# A nanobody against the iron-sulfur cluster assembly protein CyaY

A proline in a short helical turn between two strands marks this binding site on CyaY, an iron-sulfur cluster assembly protein from Burkholderiales. The binder is a nanobody of 116 residues. All the complexes described are computed models, and the binding outcomes are predictions drawn from them, not measurements.

Target sequence: MNDLPQTDYLSLADAMLSRVEAAADAVDIDSKREGSVLTLELDNDEKIIINLQAPLQELWLASKSGAHHFRYGAGQWLDTRSGLRFEDLVQQAVRQQGGPLLAPL

Starting nanobody: QLQLVESGGGLVQAGGSMRLSCAASGSISGYIMGWHRQAPGKQRELVAAIGDDRTHYDDSVKGRFTISRDNTKNTVYLQMNSLKVEDTAVYYCARYDKFNWFKKYWGQGTQVTVSS

Modelled complex:
Amino acid sequence: MNDLPQTDYLSLADAMLSRVEAAADAVDIDSKREGSVLTLELDNDEKIIINLQAPLQELWLASKSGAHHFRYGAGQWLDTRSGLRFEDLVQQAVRQQGGPLLAPL
Amino acid sequence: QLQLVESGGGLVQAGGSMRLSCAASGSISGYIMGWHRQAPGKQRELVAAIGDDRTHYDDSVKGRFTISRDNTKNTVYLQMNSLKVEDTAVYYCARYDKFNWFKKYWGQGTQVTVSS
């Protein structure tokens, strides 16, 4: 089990939200950050939601195509079911909902 | 309004076992559920949390406590084995908000007292 101290989890997860926020801004995707929840606002009222879930030490991604839960291990946020990287799945979600790809995360 | 009711607490000797239950008045499916505890003079702390099939435990209880859920009964359980005097606390059930993890619905709590 790759459990982190809670402060490390919070720092890493908050940093990833900030990286997504900056990457979206770099390509003019509107975003809204409310604490531990980041919402990307795409065209036609489509949204992608990224949030922390501290009790499970997870990072969550919700999009039109579904939801994914990530845990941090070996320097990466990895999907708990597929093992795919958070960075790849968020780009996939943005592309699937018709947005420009985010700047590199 | 969602209500959470804990049961199963009481007095137990160190080394013993106890199972707590938390009955919810509404659906818990799709929500993270958790057990917290508060010892006298201390802040309430997370003991264990459960999502669908994903769990997380505080290091102090890992290997001794098991969280589980039955969504058809809207009930969450905490099996506590190898109890220590340090586990003495009021145990609270919580349902986490789907988006804002710091936002929770709390139960009333059940007292667990571990005697040496």

Numbering runs sequentially along each chain and follows no antibody scheme. In the starting model, the target's Pro55 is surrounded by the binder's Ile32 in CDR1, Leu46 in the framework, Ala49 and His56 in CDR2, and Tyr96 and Trp101 in CDR3. Every replacement is in the binder, and each mutant is made from and compared with the running best, initially the starting nanobody.

1. Engineered into the running best, tyrosine in place of Asp97 and asparagine in place of Phe99 are predicted to loosen binding greatly. The original CDR3 residues make backbone hydrogen bonds to the target's Gln53 and Asn51, and Phe99 rests against its Ile49. These contacts vanish, and binder Trp101 loses target Leu52 and Gln53 while gaining Leu10. The loop appears to slip off the strand, though neither replacement can be blamed alone.

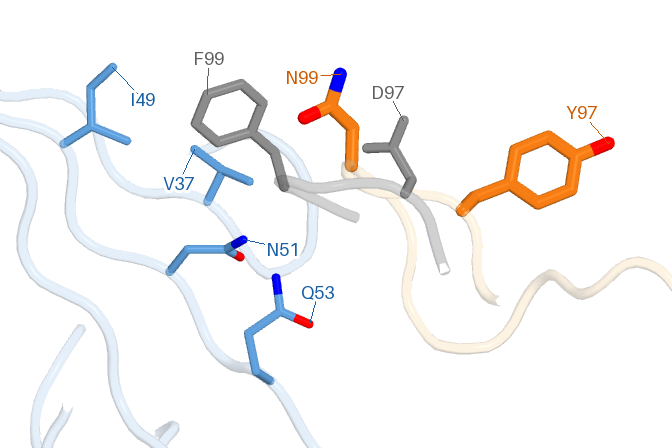
Tyr97 and Asn99 near target Ile49, Asn51 and Gln53, with old side chains gray, new ones orange and target residues blue. Only one of the repeated predictions is pictured each time, with dashes for its possible hydrogen bonds; the text follows the consensus of the predictions, so the two can differ.

2. The likely effect of methionine in place of Gly51 and lysine in place of Tyr57 is weaker predicted binding. In CDR2, Met51 packs against target Leu56 and Trp60, where glycine only grazed Leu56. Lys57 brushes target Asp3, to which binder His56 gains a hydrogen bond. CDR3, however, loses its bond from Asp97 to target Gln53 and its packing against Ile49, which may outweigh the gains.

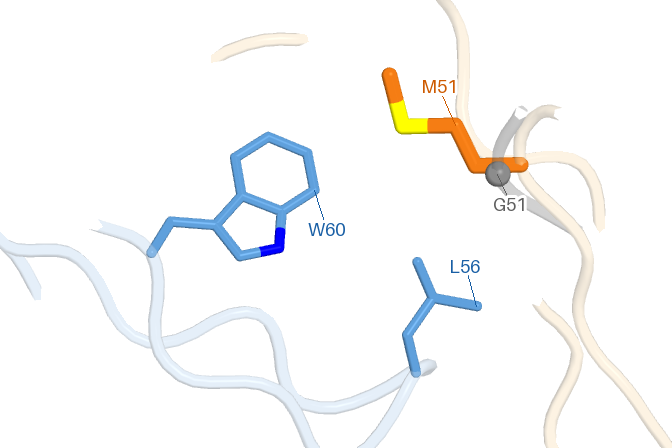
Methionine in place of Gly51, with target Leu56 and Trp60.

3. With leucine in place of Ile50 and serine in place of Asp53, the nanobody is expected to bind far worse. Of these CDR2 residues, Ile50 only skims target Leu56 and Asp53 has no steady partner. The mutant cannot be placed reliably on the target, and such sparse contacts do not explain why.

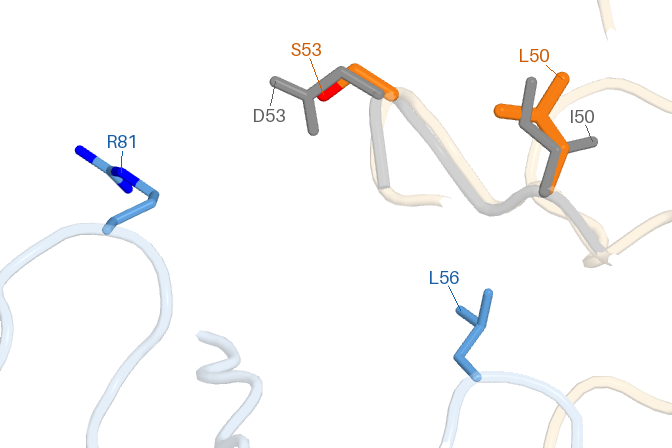
Leu50 and Ser53, with target Leu56 and Arg81.

4. For threonine in place of Ile50 and isoleucine in place of Tyr96, predicted affinity improves over the running best. Each keeps its predecessor's contact, Thr50 faintly with target Leu56 and Ile96 with Pro55. Elsewhere, binder Lys98 gains a backbone hydrogen bond to target Asn51 and binder Arg54 reaches Leu56, while Ile32 leaves the proline. Better seating of CDR3 on the strand may account for the gain. Both replacements are carried forward, their contributions unresolved.

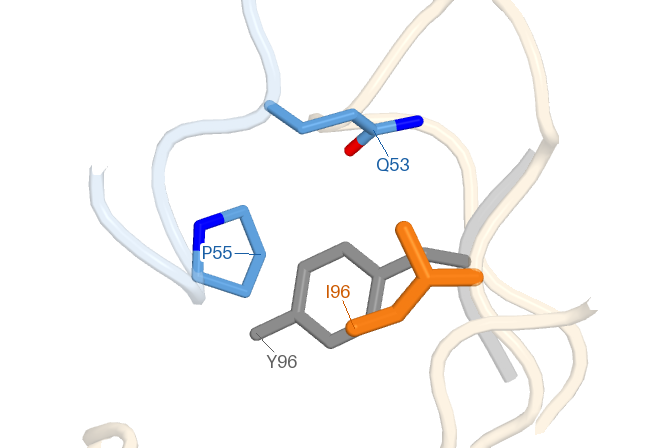
Isoleucine in place of Tyr96, with target Gln53 and Pro55.

5. Introduced alone, tyrosine in place of Trp101 tightens modelled binding. The new ring keeps the packing along target Leu52, Gln53, Ala54 and Pro55 and adds Ser36, although binder Arg54 loses target Leu56. A smaller aromatic with a hydroxyl plausibly suits a surface bordered by a polar loop residue. This mutant becomes the running best.

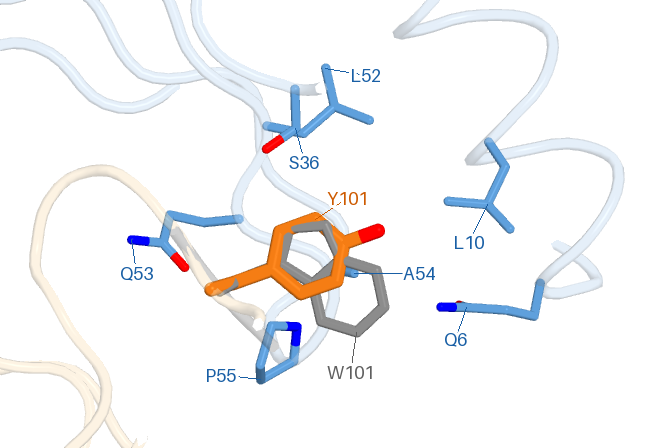
Tyrosine in place of Trp101, with target Ser36 and Leu52 through Pro55.

6. The expected effect of arginine in place of Tyr57 is that binding gets neither stronger nor weaker. Tyrosine scarcely reaches target Asp3, and arginine finds no lasting partner despite its complementary charge. Binder Arg54 gains packing with target Leu56 and a hydrogen bond to His69, without evident benefit. Tyr57 stays.

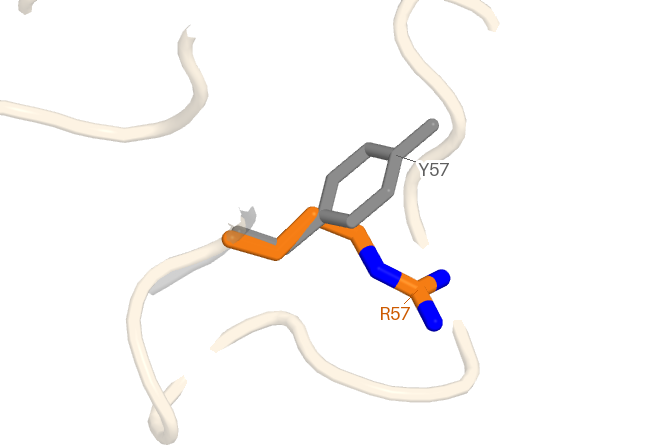
Arginine in place of Tyr57, with no target residue near enough to draw.

7. With tyrosine in place of Ile96 and aspartate in place of Asn100, the nanobody is predicted to bind about as well. Either residue at 96 lies against target Pro55, and either at 100 only grazes Ser36 and Val37. Binder Ile32 regains the proline. The interface changes little, and neither replacement is kept.

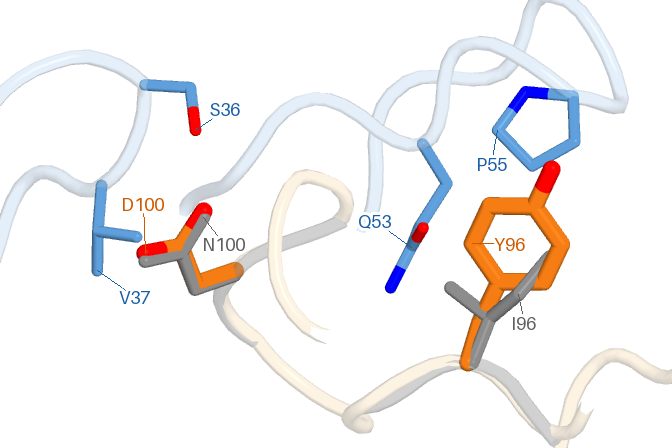
Tyr96 and Asp100, with target Ser36, Val37, Gln53 and Pro55.

8. For leucine in place of Asp97 and tyrosine in place of Asn100, computed affinity falls far below the running best. Asp97 had made a backbone hydrogen bond to target Gln53, while Asn100 was peripheral. No dependable complex emerges. Both mutants lacking Asp97 fare badly, suggesting that it supports the loop's shape, but each carries a second replacement.

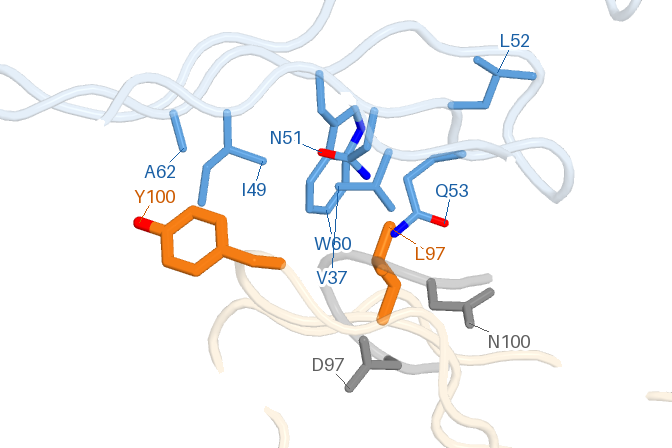
Leu97 and Tyr100 overlaid on the earlier pose, near target Val37, Asn51 and Gln53.

9. Built into the running best, valine in place of Gly51 and valine in place of Tyr101 are predicted to loosen binding sharply. The model finds no convincing arrangement. Valine is probably too short to cover the tyrosine's patch, from target Ser36 to Pro55, and a branched residue at 51 may also disturb CDR2 beside target Leu56.

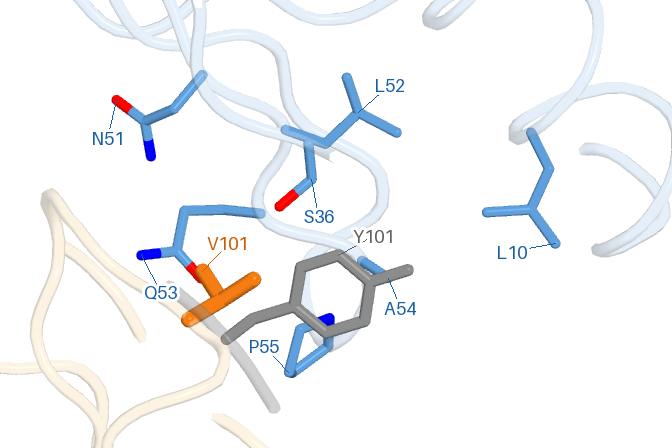
Valine in place of Tyr101 on the earlier pose, with target Ser36 and Asn51 through Pro55.

10. The predicted effect of arginine in place of Lys98 is essentially unchanged binding. Both residues make backbone hydrogen bonds to target Asn51 and Gln53. Main-chain bonding should be largely indifferent to an exchange between long, positive side chains. Lys98 is retained.

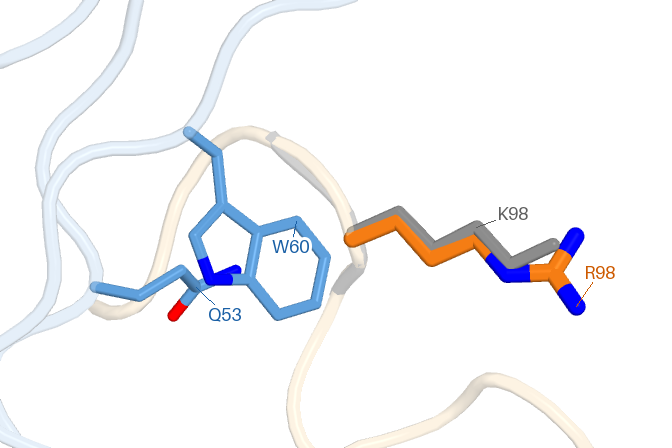
Arginine in place of Lys98, with target Gln53 and Trp60.

11. With glutamine in place of Ile32 and serine in place of Tyr101, the nanobody is expected to bind much worse. Ile32 had packed against target Gln53, Leu56 and Trp60, and Tyr101 against the stretch leading into Pro55. The mutant's placement is uncertain, but losing nonpolar surface from two loops at once is a plausible cause.

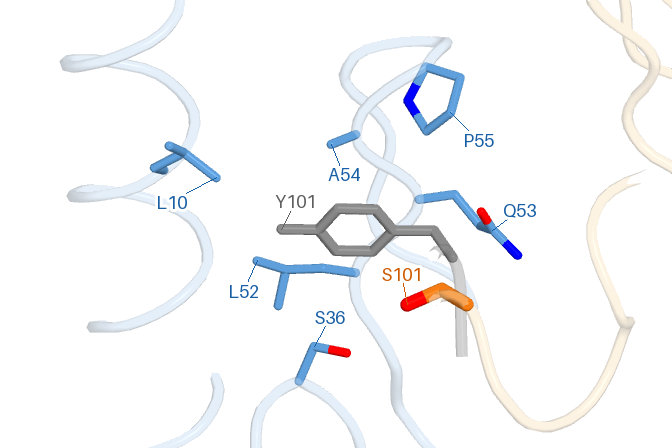
Serine in place of Tyr101 on the earlier pose, with target Ser36 and Leu52 through Pro55.

12. For tyrosine in place of Phe99 and lysine in place of Tyr101, predicted affinity is greatly diminished. No trustworthy model shows the new contacts. Judging from the old ones, the pair would bring a hydroxyl toward the target's nonpolar Ile49 and a flexible, charged chain to the patch beside Pro55. Either could be costly.

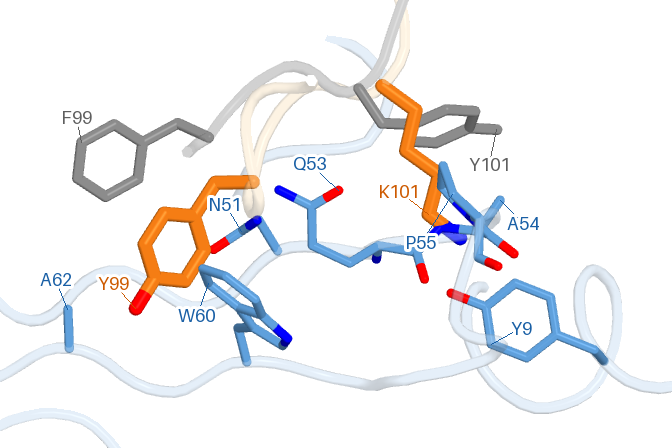
Tyr99 and Lys101 overlaid on the earlier pose, near target Asn51, Gln53, Pro55 and Trp60.

13. Engineered together, aspartate in place of Gly30 and tyrosine in place of Arg54 greatly loosen predicted binding. Gly30 only skims target Trp60, whereas Arg54 forms a salt bridge with target Glu58 and lies against His69 and Thr80. The mutant has no well-defined docking. Tyrosine cannot supply the charge pair, a likely penalty, though the new acid in CDR1 may contribute.

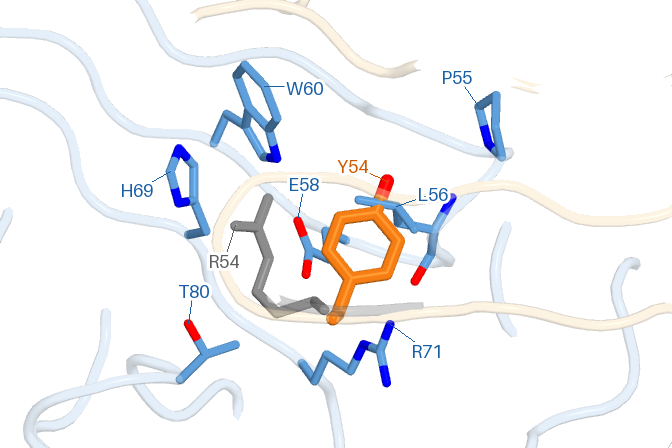
Tyrosine in place of Arg54 on the earlier pose, with target Glu58, His69 and Thr80.

14. The likely effect of isoleucine in place of both Ala49 and Tyr101 is much weaker modelled binding. Both original residues touch target Pro55, and the mutant cannot be positioned with confidence. Extra bulk at 49 may crowd the proline, while isoleucine at 101 lacks the ring's broad face.

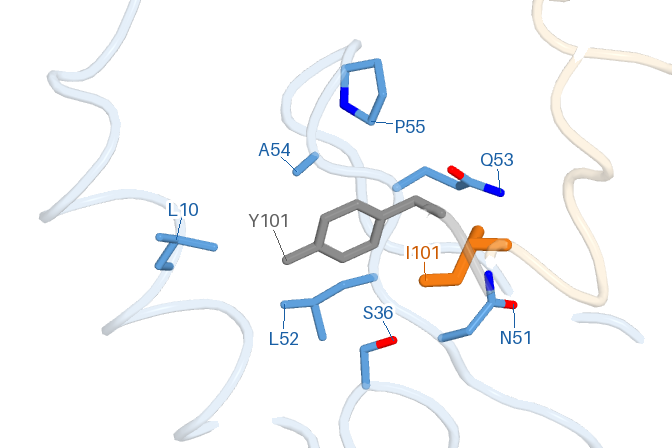
Isoleucine in place of Tyr101 on the earlier pose, with target Ser36 and Asn51 through Pro55.

15. With tyrosine in place of His56 and phenylalanine in place of Tyr101, the nanobody is predicted to bind far worse. In the running best, His56 hydrogen-bonds to target Asp3 and packs along Pro55, Leu56 and Gln57. The mutant's own contacts are unresolved, so the fault could lie with the larger ring at 56, the missing hydroxyl at 101, or both.

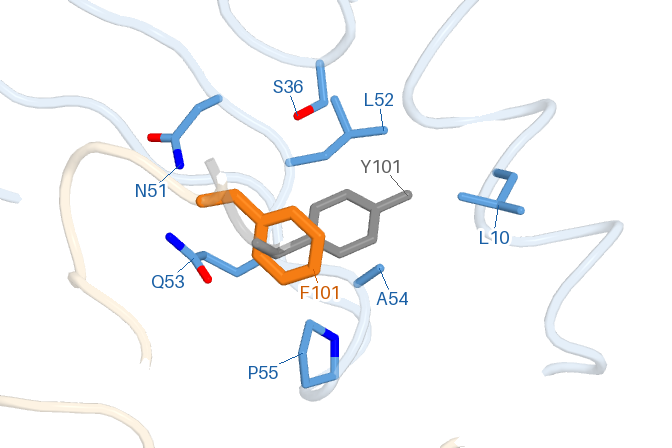
Phenylalanine in place of Tyr101, with target Ser36 and Asn51 through Pro55.

16. For histidine in place of Phe99, computed affinity drops steeply. Phenylalanine had packed against target Ile49 and made a backbone hydrogen bond to Asn51, and this single replacement leaves no reliable complex. A smaller, more polar ring presumably fails to provide the hydrophobic contact that holds CDR3 here.

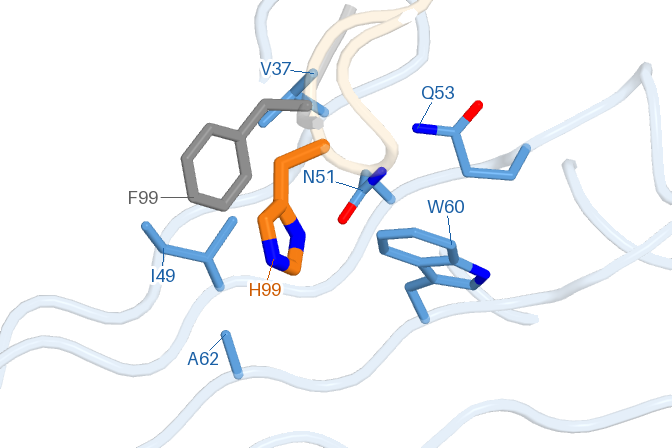
Histidine in place of Phe99 on the earlier pose, with target Val37, Ile49 and Asn51.

17. Introduced into the running best, glutamine in place of Arg54 and tryptophan in place of Tyr101 are expected to loosen binding severely. No clear binding geometry results. Tryptophan packed beside target Pro55 in mutant 4, which differs from this one only at position 54. Suspicion therefore falls mainly on glutamine, which cannot form the salt bridge to target Glu58.

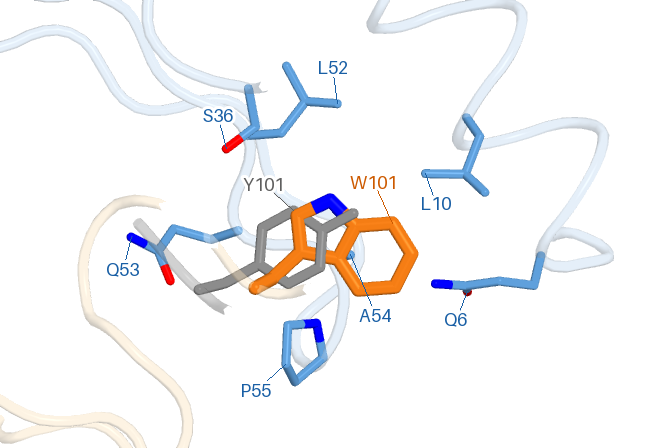
Tryptophan in place of Tyr101, with target Leu10, Ser36 and Leu52 through Pro55.

18. The predicted effect of arginine in place of His56 and tyrosine in place of Ile96 is stronger binding. Arg56 keeps the histidine's packing partners, makes a salt bridge to target Asp3 where there was a hydrogen bond, and bonds to the backbone of Pro55. Tyr96 stays against the proline, and binder Ile32 returns to it. Since Tyr96 brought no evident gain in mutant 7, arginine is the likelier cause, although it is not tested alone. Both replacements are carried forward.

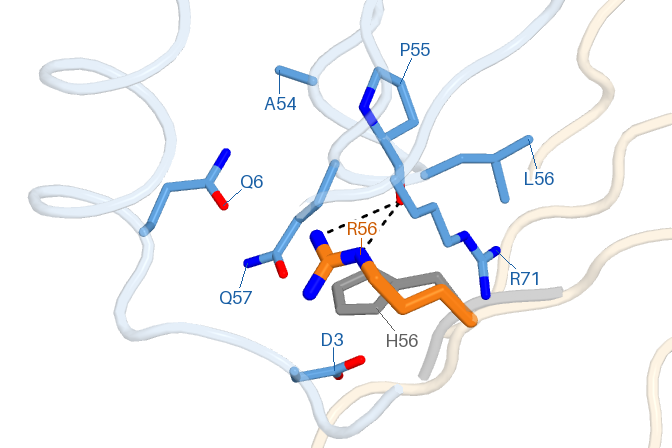
Arginine in place of His56, with target Asp3, Pro55, Leu56 and Gln57.

Mutant 18 is the best design overall, with a confidently modelled interface and predicted binding far better than at the start. It differs from the starting nanobody by Thr50, Arg56 and Tyr101, position 96 having returned to tyrosine.

Final nanobody: QLQLVESGGGLVQAGGSMRLSCAASGSISGYIMGWHRQAPGKQRELVAATGDDRTRYDDSVKGRFTISRDNTKNTVYLQMNSLKVEDTAVYYCARYDKFNYFKKYWGQGTQVTVSS

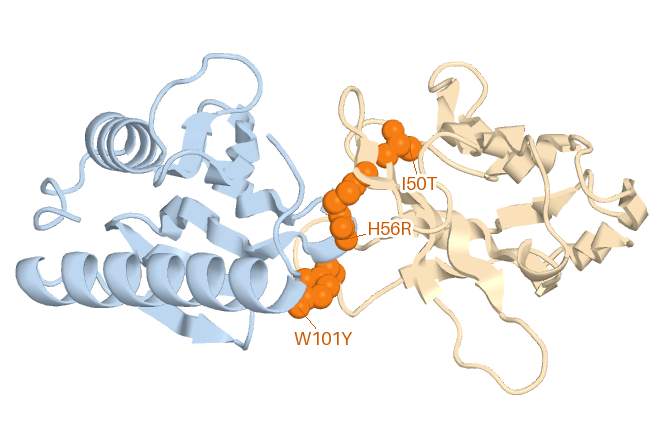
The final complex, with the target pale blue, the binder pale orange and side chains that differ from the start as orange spheres.

The predictions favor a binder that encloses the target's Pro55 with nonpolar and aromatic side chains: Ile32, Leu46, a small Ala49, tyrosine or isoleucine at 96, and tyrosine in preference to tryptophan at 101. Next to this cluster, binder residues 97 to 99 hold target Asn51 and Gln53 through backbone hydrogen bonds. Position 98 accepts lysine or arginine, while 99 does best with phenylalanine against target Ile49.

Around that center, the models favor complementary charges. Binder Arg54 pairs with target Glu58, binder Arg56 and Lys62 with Asp3, and binder Asp53 with Arg81. They argue most directly against histidine at 99 and against losing the arginine at 54. Nonaromatic residues at 101, added bulk at 49 or 51, and replacement of Asp97 also look unfavorable, though that evidence comes only from paired replacements.